Target, an IS4 family transposase from Paraburkholderia (possibly one domain of it): SWRIFWLTMISRCAPQAPAEAAFTSTEMDLLERLVPDLPAAAQAPPLLRNLIKVARLGGYLARASDAPPGNTVTWRGMQRLTDIQLGYELALNRSG

Starting design, an 88-residue minibinder: SEEERFDDHMDFQRDFLKRLAKVVKASGGSRDSATDKRVRKAAKEAAKEFKRRFKDSDRREAIVANLEQLAEAVIKGTFDFDEFERLA

Folding the sequences together gives this model.
Amino acid sequence: SWRIFWLTMISRCAPQAPAEAAFTSTEMDLLERLVPDLPAAAQAPPLLRNLIKVARLGGYLARASDAPPGNTVTWRGMQRLTDIQLGYELALNRSG
Amino acid sequence: SEEERFDDHMDFQRDFLKRLAKVVKASGGSRDSATDKRVRKAAKEAAKEFKRRFKDSDRREAIVANLEQLAEAVIKGTFDFDEFERLA
């Protein structure tokens, strides 16, 4: 979808853009909890760092020799993050 | 909500890119200085419009910076309009 294209394109064309331009605060918090940084990715700008975490949820291996994540693994990762966020929010809305 | 404002910001950026696509197509895909000037002008106008329309946005500076960076990517020829049009 449009969001996946925008995420992959902005990470190439505007790598120093703030992560807040590309991700909600909830998404970033969940990614931080779900996906530990790999050594190479830890030094990436915040936007790219979060995009790599999304892609890893979708199956991106993030080996040193790998090309940047493509749209397919990023889309899969975003679908998974969306489902996780829904579950997280439903759990928060349970009272008593 | 943050998600609603975020979606509005994304829609604005998508509309901006649609405008840039038209500018580039009108030039026949040619990267010349006149087309570059039109792209930069569109980015400056879009930045002003974004600031007026979303004056209370906590993402205002980030989005303005991104509009400018997208315009420069278009000028450099690193933006993939064919993929954008398939997905938009």

The site ran from a helical face of the target bearing W2, F5, W6, M9, I10 and C13 through a stretch of loops and short helical segments from A14 to T26. The binder's first helix lay against both tryptophans and target residues 22 to 25, its third helix covered the region from target M9 to A21, and its fourth met target W2 and F5. All structures and binding changes here were predicted by computation, not observed.

The first variant carried L87K, replacing a fourth-helix leucine that rested on target F5. Predicted binding went up against the starting design, and this became the incumbent. The lysine still lay on F5, so its long carbon chain probably did the leucine's job while its charged tip better suited the surrounding water.

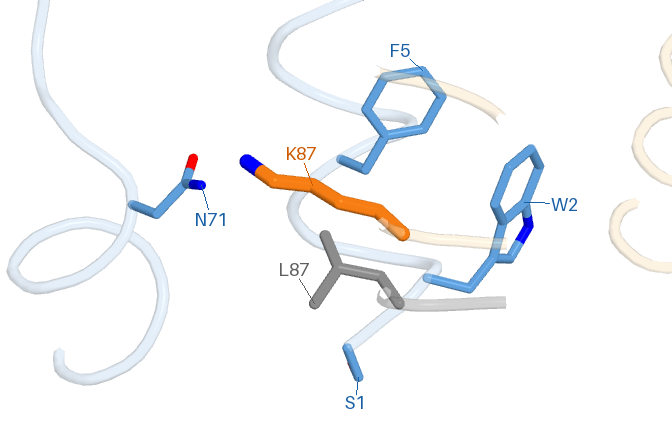
L87K near target W2, F5 and N71, with the old side chain gray, the new one orange and target residues blue. The close-ups each come from a single predicted structure, whose polar contacts are dashed; a bond that most other predictions lack is treated as absent in the text.

A62D replaced a third-helix alanine that sat against target P18 and E20. In the computational screen it was predicted to weaken binding, and it was dropped. No reliable complex emerged. Extra bulk beside the proline, or a negative charge near E20, may have been responsible.

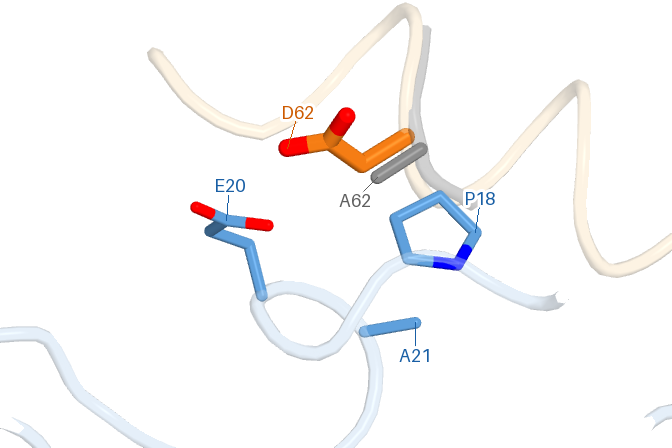
A62D beside target P18, E20 and A21.

F84Y added a hydroxyl to a fourth-helix ring that touched target W2 and F5. With it, the binder was predicted to hold the target less firmly than the incumbent did. Its placement became uncertain, perhaps because a polar group was hard to accommodate among these aromatic rings.

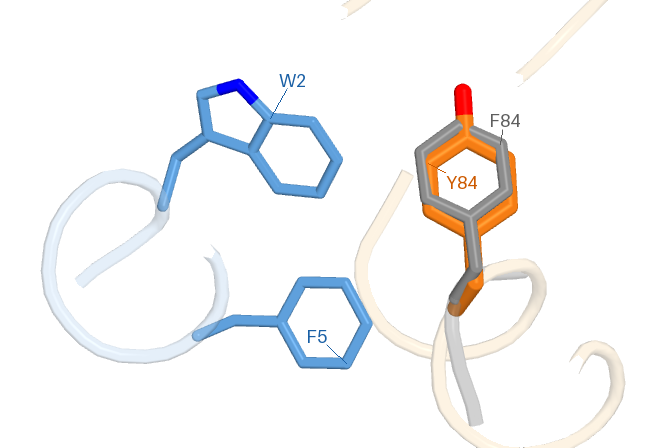
F84Y with target W2 and F5.

R14Y and L17M came together in the first helix, where the arginine met target W2 and the leucine met target W6. Computed binding fell, and neither was kept. The model could not settle on a bound arrangement, and this variant could not separate the effects of the two replacements.

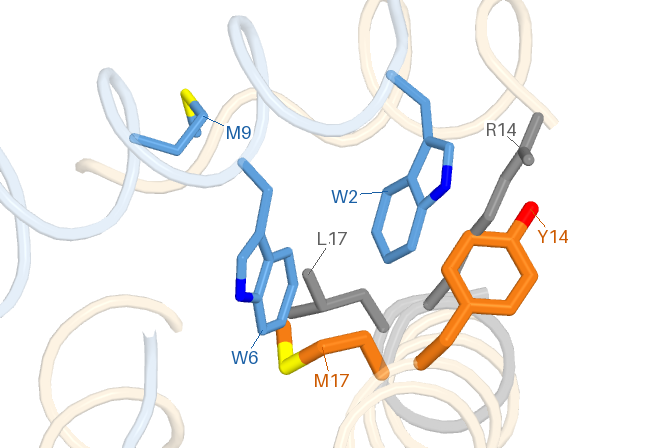
R14Y and L17M near target W2, W6 and M9.

A88L enlarged the binder's terminal residue, which lay against target W2. The screen predicted essentially unchanged binding, so the incumbent stood. The leucine found no lasting contact, possibly because the chain end was too mobile to hold it in place.

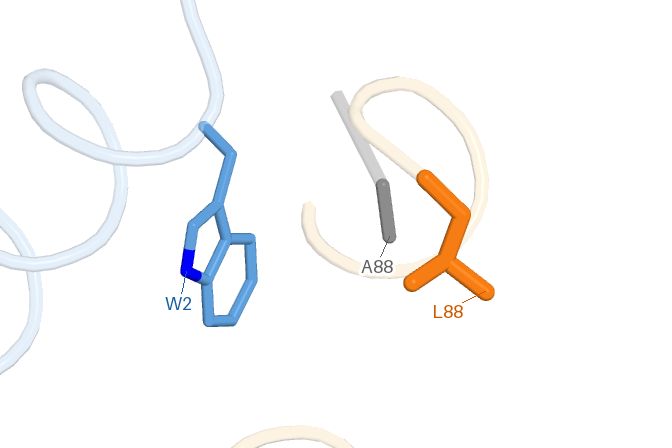
A88L and target W2.

A62L and F84V altered both the alanine on target P18 and E20 and the phenylalanine on target W2 and F5. With this pair, the modelled binder held the target less firmly, and no dependable pose was found. Crowding at position 62 and the loss of a broad ring at 84 were both plausible causes.

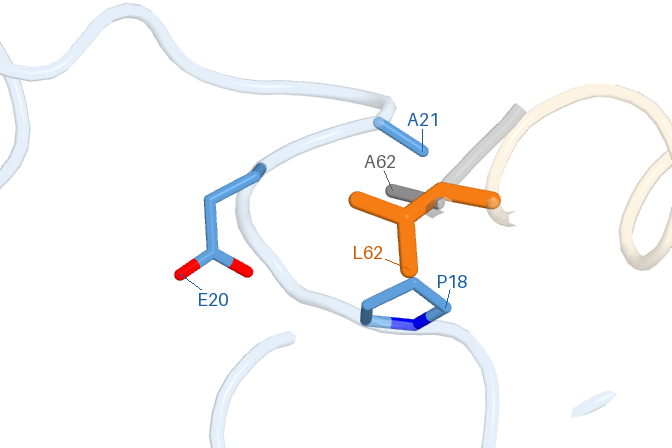
A62L beside target P18, E20 and A21.

Q13L exchanged a first-helix glutamine lying on target W6 for a nonpolar residue. Predicted binding was about level with the incumbent, and the glutamine stayed. Leucine kept the W6 contact, suggesting that the amide was dispensable. Binder Q69 gained a hydrogen bond to the backbone of target A17, without evident benefit.

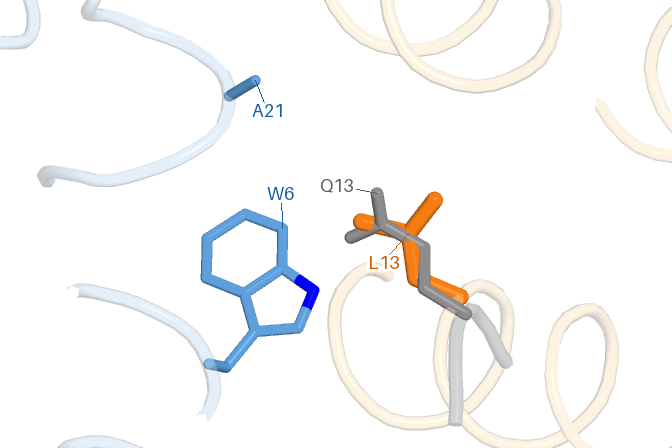
Q13L with target W6 and A21.

R59K changed a binder loop arginine that hydrogen-bonded to the backbone of target E20. It was predicted to strengthen binding and joined L87K in the incumbent. The lysine lay along E20 and hydrogen-bonded to target S25, while binder E2 gained a bond to the backbone of target T26. With the charge conserved, the likely advantage was a better fit to this polar edge.

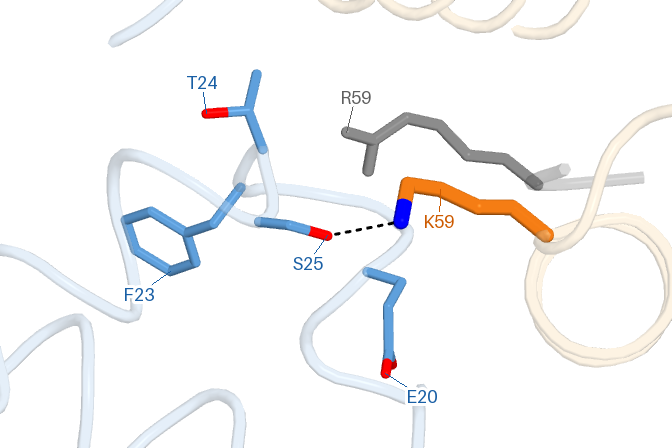
R59K among target E20, F23, T24 and S25.

L17G removed the first-helix side chain that leaned on target W6. The binder was then expected to hold less firmly, and the replacement was discarded. Glycine made no consistent contact, binder F84 shifted from target W2 to W6, and binder E2 lost its bond to the target T26 backbone. Although new contacts appeared elsewhere, glycine may have loosened the helix or left a gap in the binder.

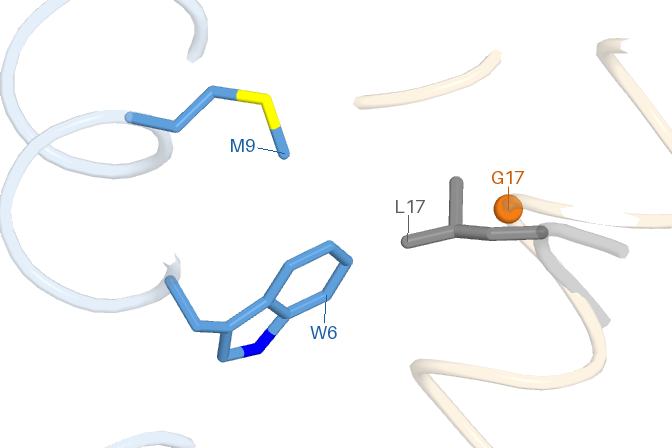
L17G near target W6 and M9.

A65L lengthened a third-helix alanine that only grazed target P18. Computed binding stayed flat, and the alanine was retained. Leucine made fuller contact with P18, but binder L70 came away from target W6, so the gain and loss may have offset each other.

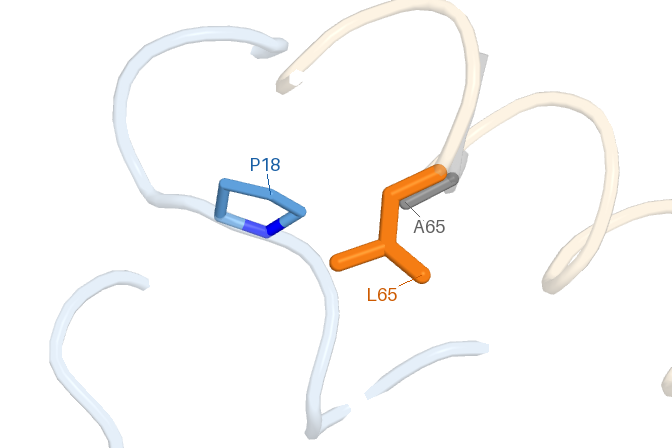
A65L and target P18.

M10V and A62V placed valines where a first-helix methionine touched target W2 and W6 and where the alanine touched target P18. The screen predicted much weaker binding than the incumbent's, and gave no trustworthy complex. Valine may have been too short to reach the tryptophans and too wide for position 62, though neither replacement was tried alone.

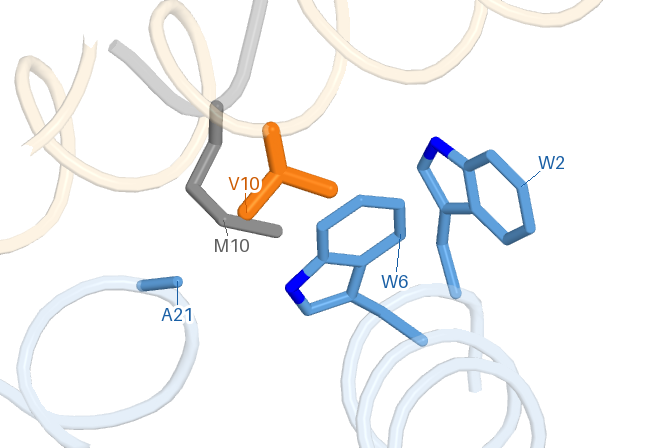
M10V with target W2, W6 and A21.

N66T replaced a third-helix asparagine that rested on target A21. With threonine, the binder was predicted to hold the target more firmly, and the replacement was carried forward. T66 touched target A17 as well as A21, although binder L70 lost contact with target W6 and M9. Threonine's methyl group probably suited these small, nonpolar alanines better than an amide did.

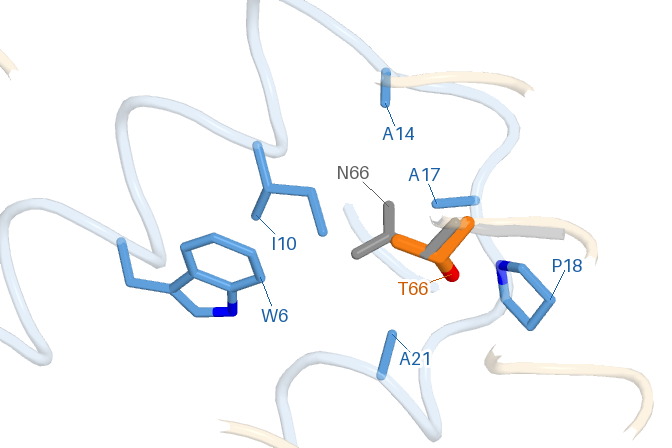
N66T among target I10, A14, A17, P18 and A21.

A88M returned to the terminal alanine, which by then only brushed target W2. Modelled binding was about the same, and the incumbent remained. Like leucine before it, methionine formed no stable contact, suggesting that a larger nonpolar group had little to gain here.

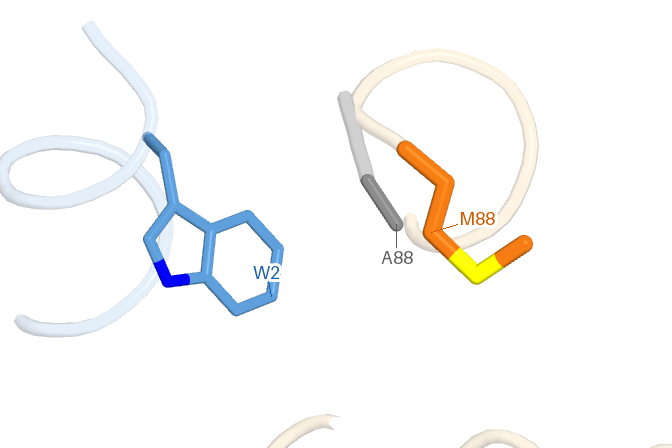
A88M and target W2.

Q13I and L17M changed two first-helix residues that both touched target W6. The pair was predicted to strengthen binding, and both entered the incumbent. I13 stayed on W6 and binder L70 regained it, while M17 had no persistent target contact. Binder I63 and T66 lost their contacts with target A21 and A17, respectively. Better nonpolar packing around W6 was a possible reason, but leucine at 13 had been neutral, and neither replacement could be credited alone.

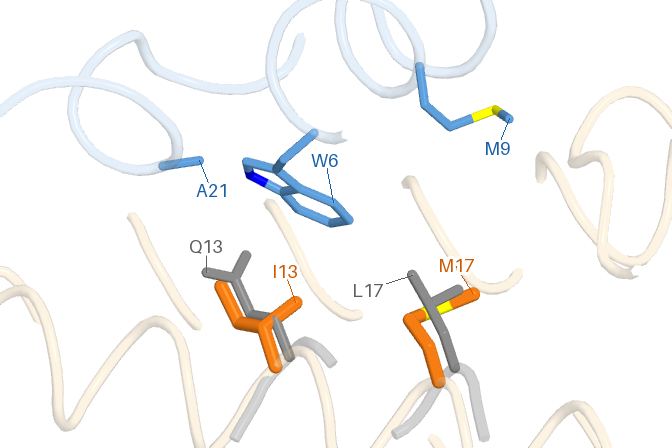
Q13I and L17M near target W6, M9 and A21.

M10F and A73S replaced the methionine spanning target W2, W6 and A21 and a third-helix alanine on target C13. With them, the modelled binder held the target far less firmly, and both were rejected. F10 touched target W2, R3 and W6, and S73 stayed on C13. Binder K59, A62 and I63 gained contacts around target E20 and A21, but binder E2 lost its hydrogen bonds to target S25 and T26. The rigid ring may have displaced the first helix, though the serine could also have contributed.

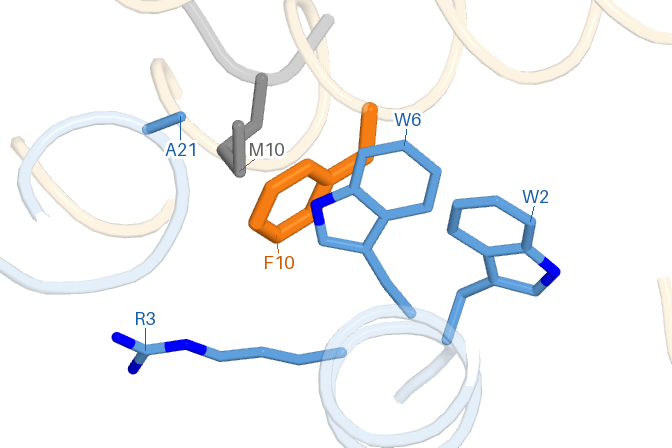
M10F with target W2, R3, W6 and A21.

R14K and A73G trimmed the arginine on target W2 and the alanine on target C13. Predicted binding rose, and both were kept. K14 remained on W2, while G73 scarcely reached C13. Binder Q69 and L70 gained contact with target A14, and binder D80 with target M9, although Q69 lost hydrogen bonds to the backbone of target Q16 and A17. Glycine may have let the third helix settle closer, but its effect was not separated from the lysine's.

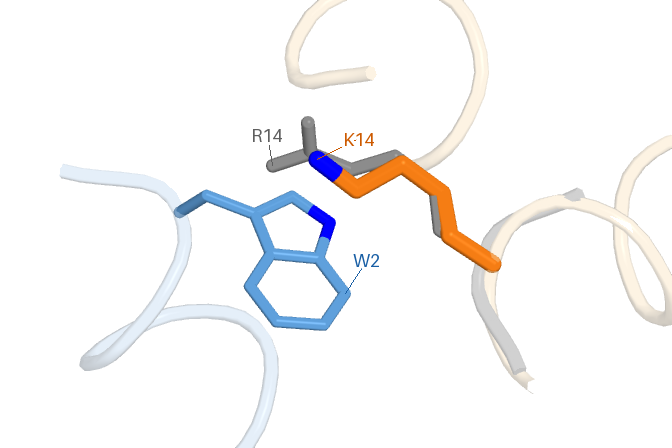
R14K and target W2.

I63L and Q69N altered the third helix, where the isoleucine lightly touched target E20 and the glutamine lay across target A14, Q16 and A17. The screen predicted little change in binding, and neither was adopted. L63 only skimmed target E20 and A21, N69 kept A14 and A17 but not Q16, and binder M10 lost target A21. These positions seemed to tolerate chemically similar residues.

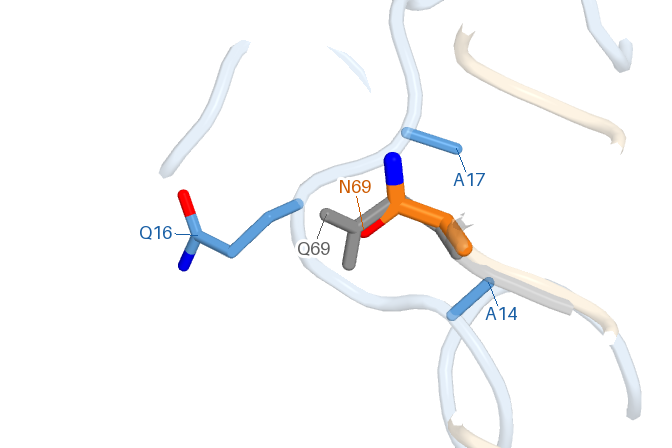
Q69N beside target A14, Q16 and A17.

The best design carried Q13I, R14K, L17M, R59K, N66T, A73G and L87K. It was predicted to bind far better than the start, and its interface was modelled with confidence.

Final design: SEEERFDDHMDFIKDFMKRLAKVVKASGGSRDSATDKRVRKAAKEAAKEFKRRFKDSDKREAIVATLEQLAEGVIKGTFDFDEFERKA

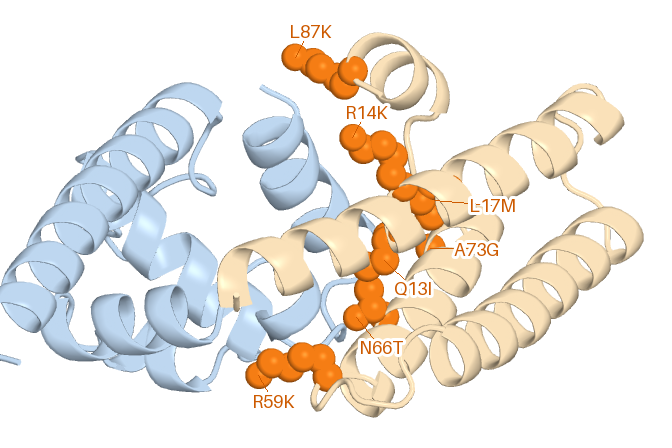
The final complex, with the target pale blue, the binder pale orange and side chains that differ from the start as orange spheres.

Overall, the predictions favored nonpolar cover for the target's helical face: binder I13 and L70 on target W6, binder F79 on target M9 and C13, and binder F84 on target F5. Lysines at binder positions 14 and 87 suited target W2 and F5, respectively. At the polar end, binder K59 hydrogen-bonded to target S25, and binder E2 to S25 and T26. Nearby, binder F6 lay across target R3 and residues 22 to 24. Binder E2, F6, L70 and F79 were never varied, so their importance rested on contacts alone.

Along the binder's third helix, the predictions favored compact residues: alanine at 62, threonine at 66 and, in company with K14, glycine at 73. Flexible methionine remained the preferred residue at 10. Every variant that enlarged A62 or replaced M10 or F84 lost predicted binding, although only A62D and F84Y were tried singly. Glycine at 17 was also disfavored, as was tyrosine at 14 when paired with L17M, and added nonpolar bulk at 65 or 88 brought no predicted gain.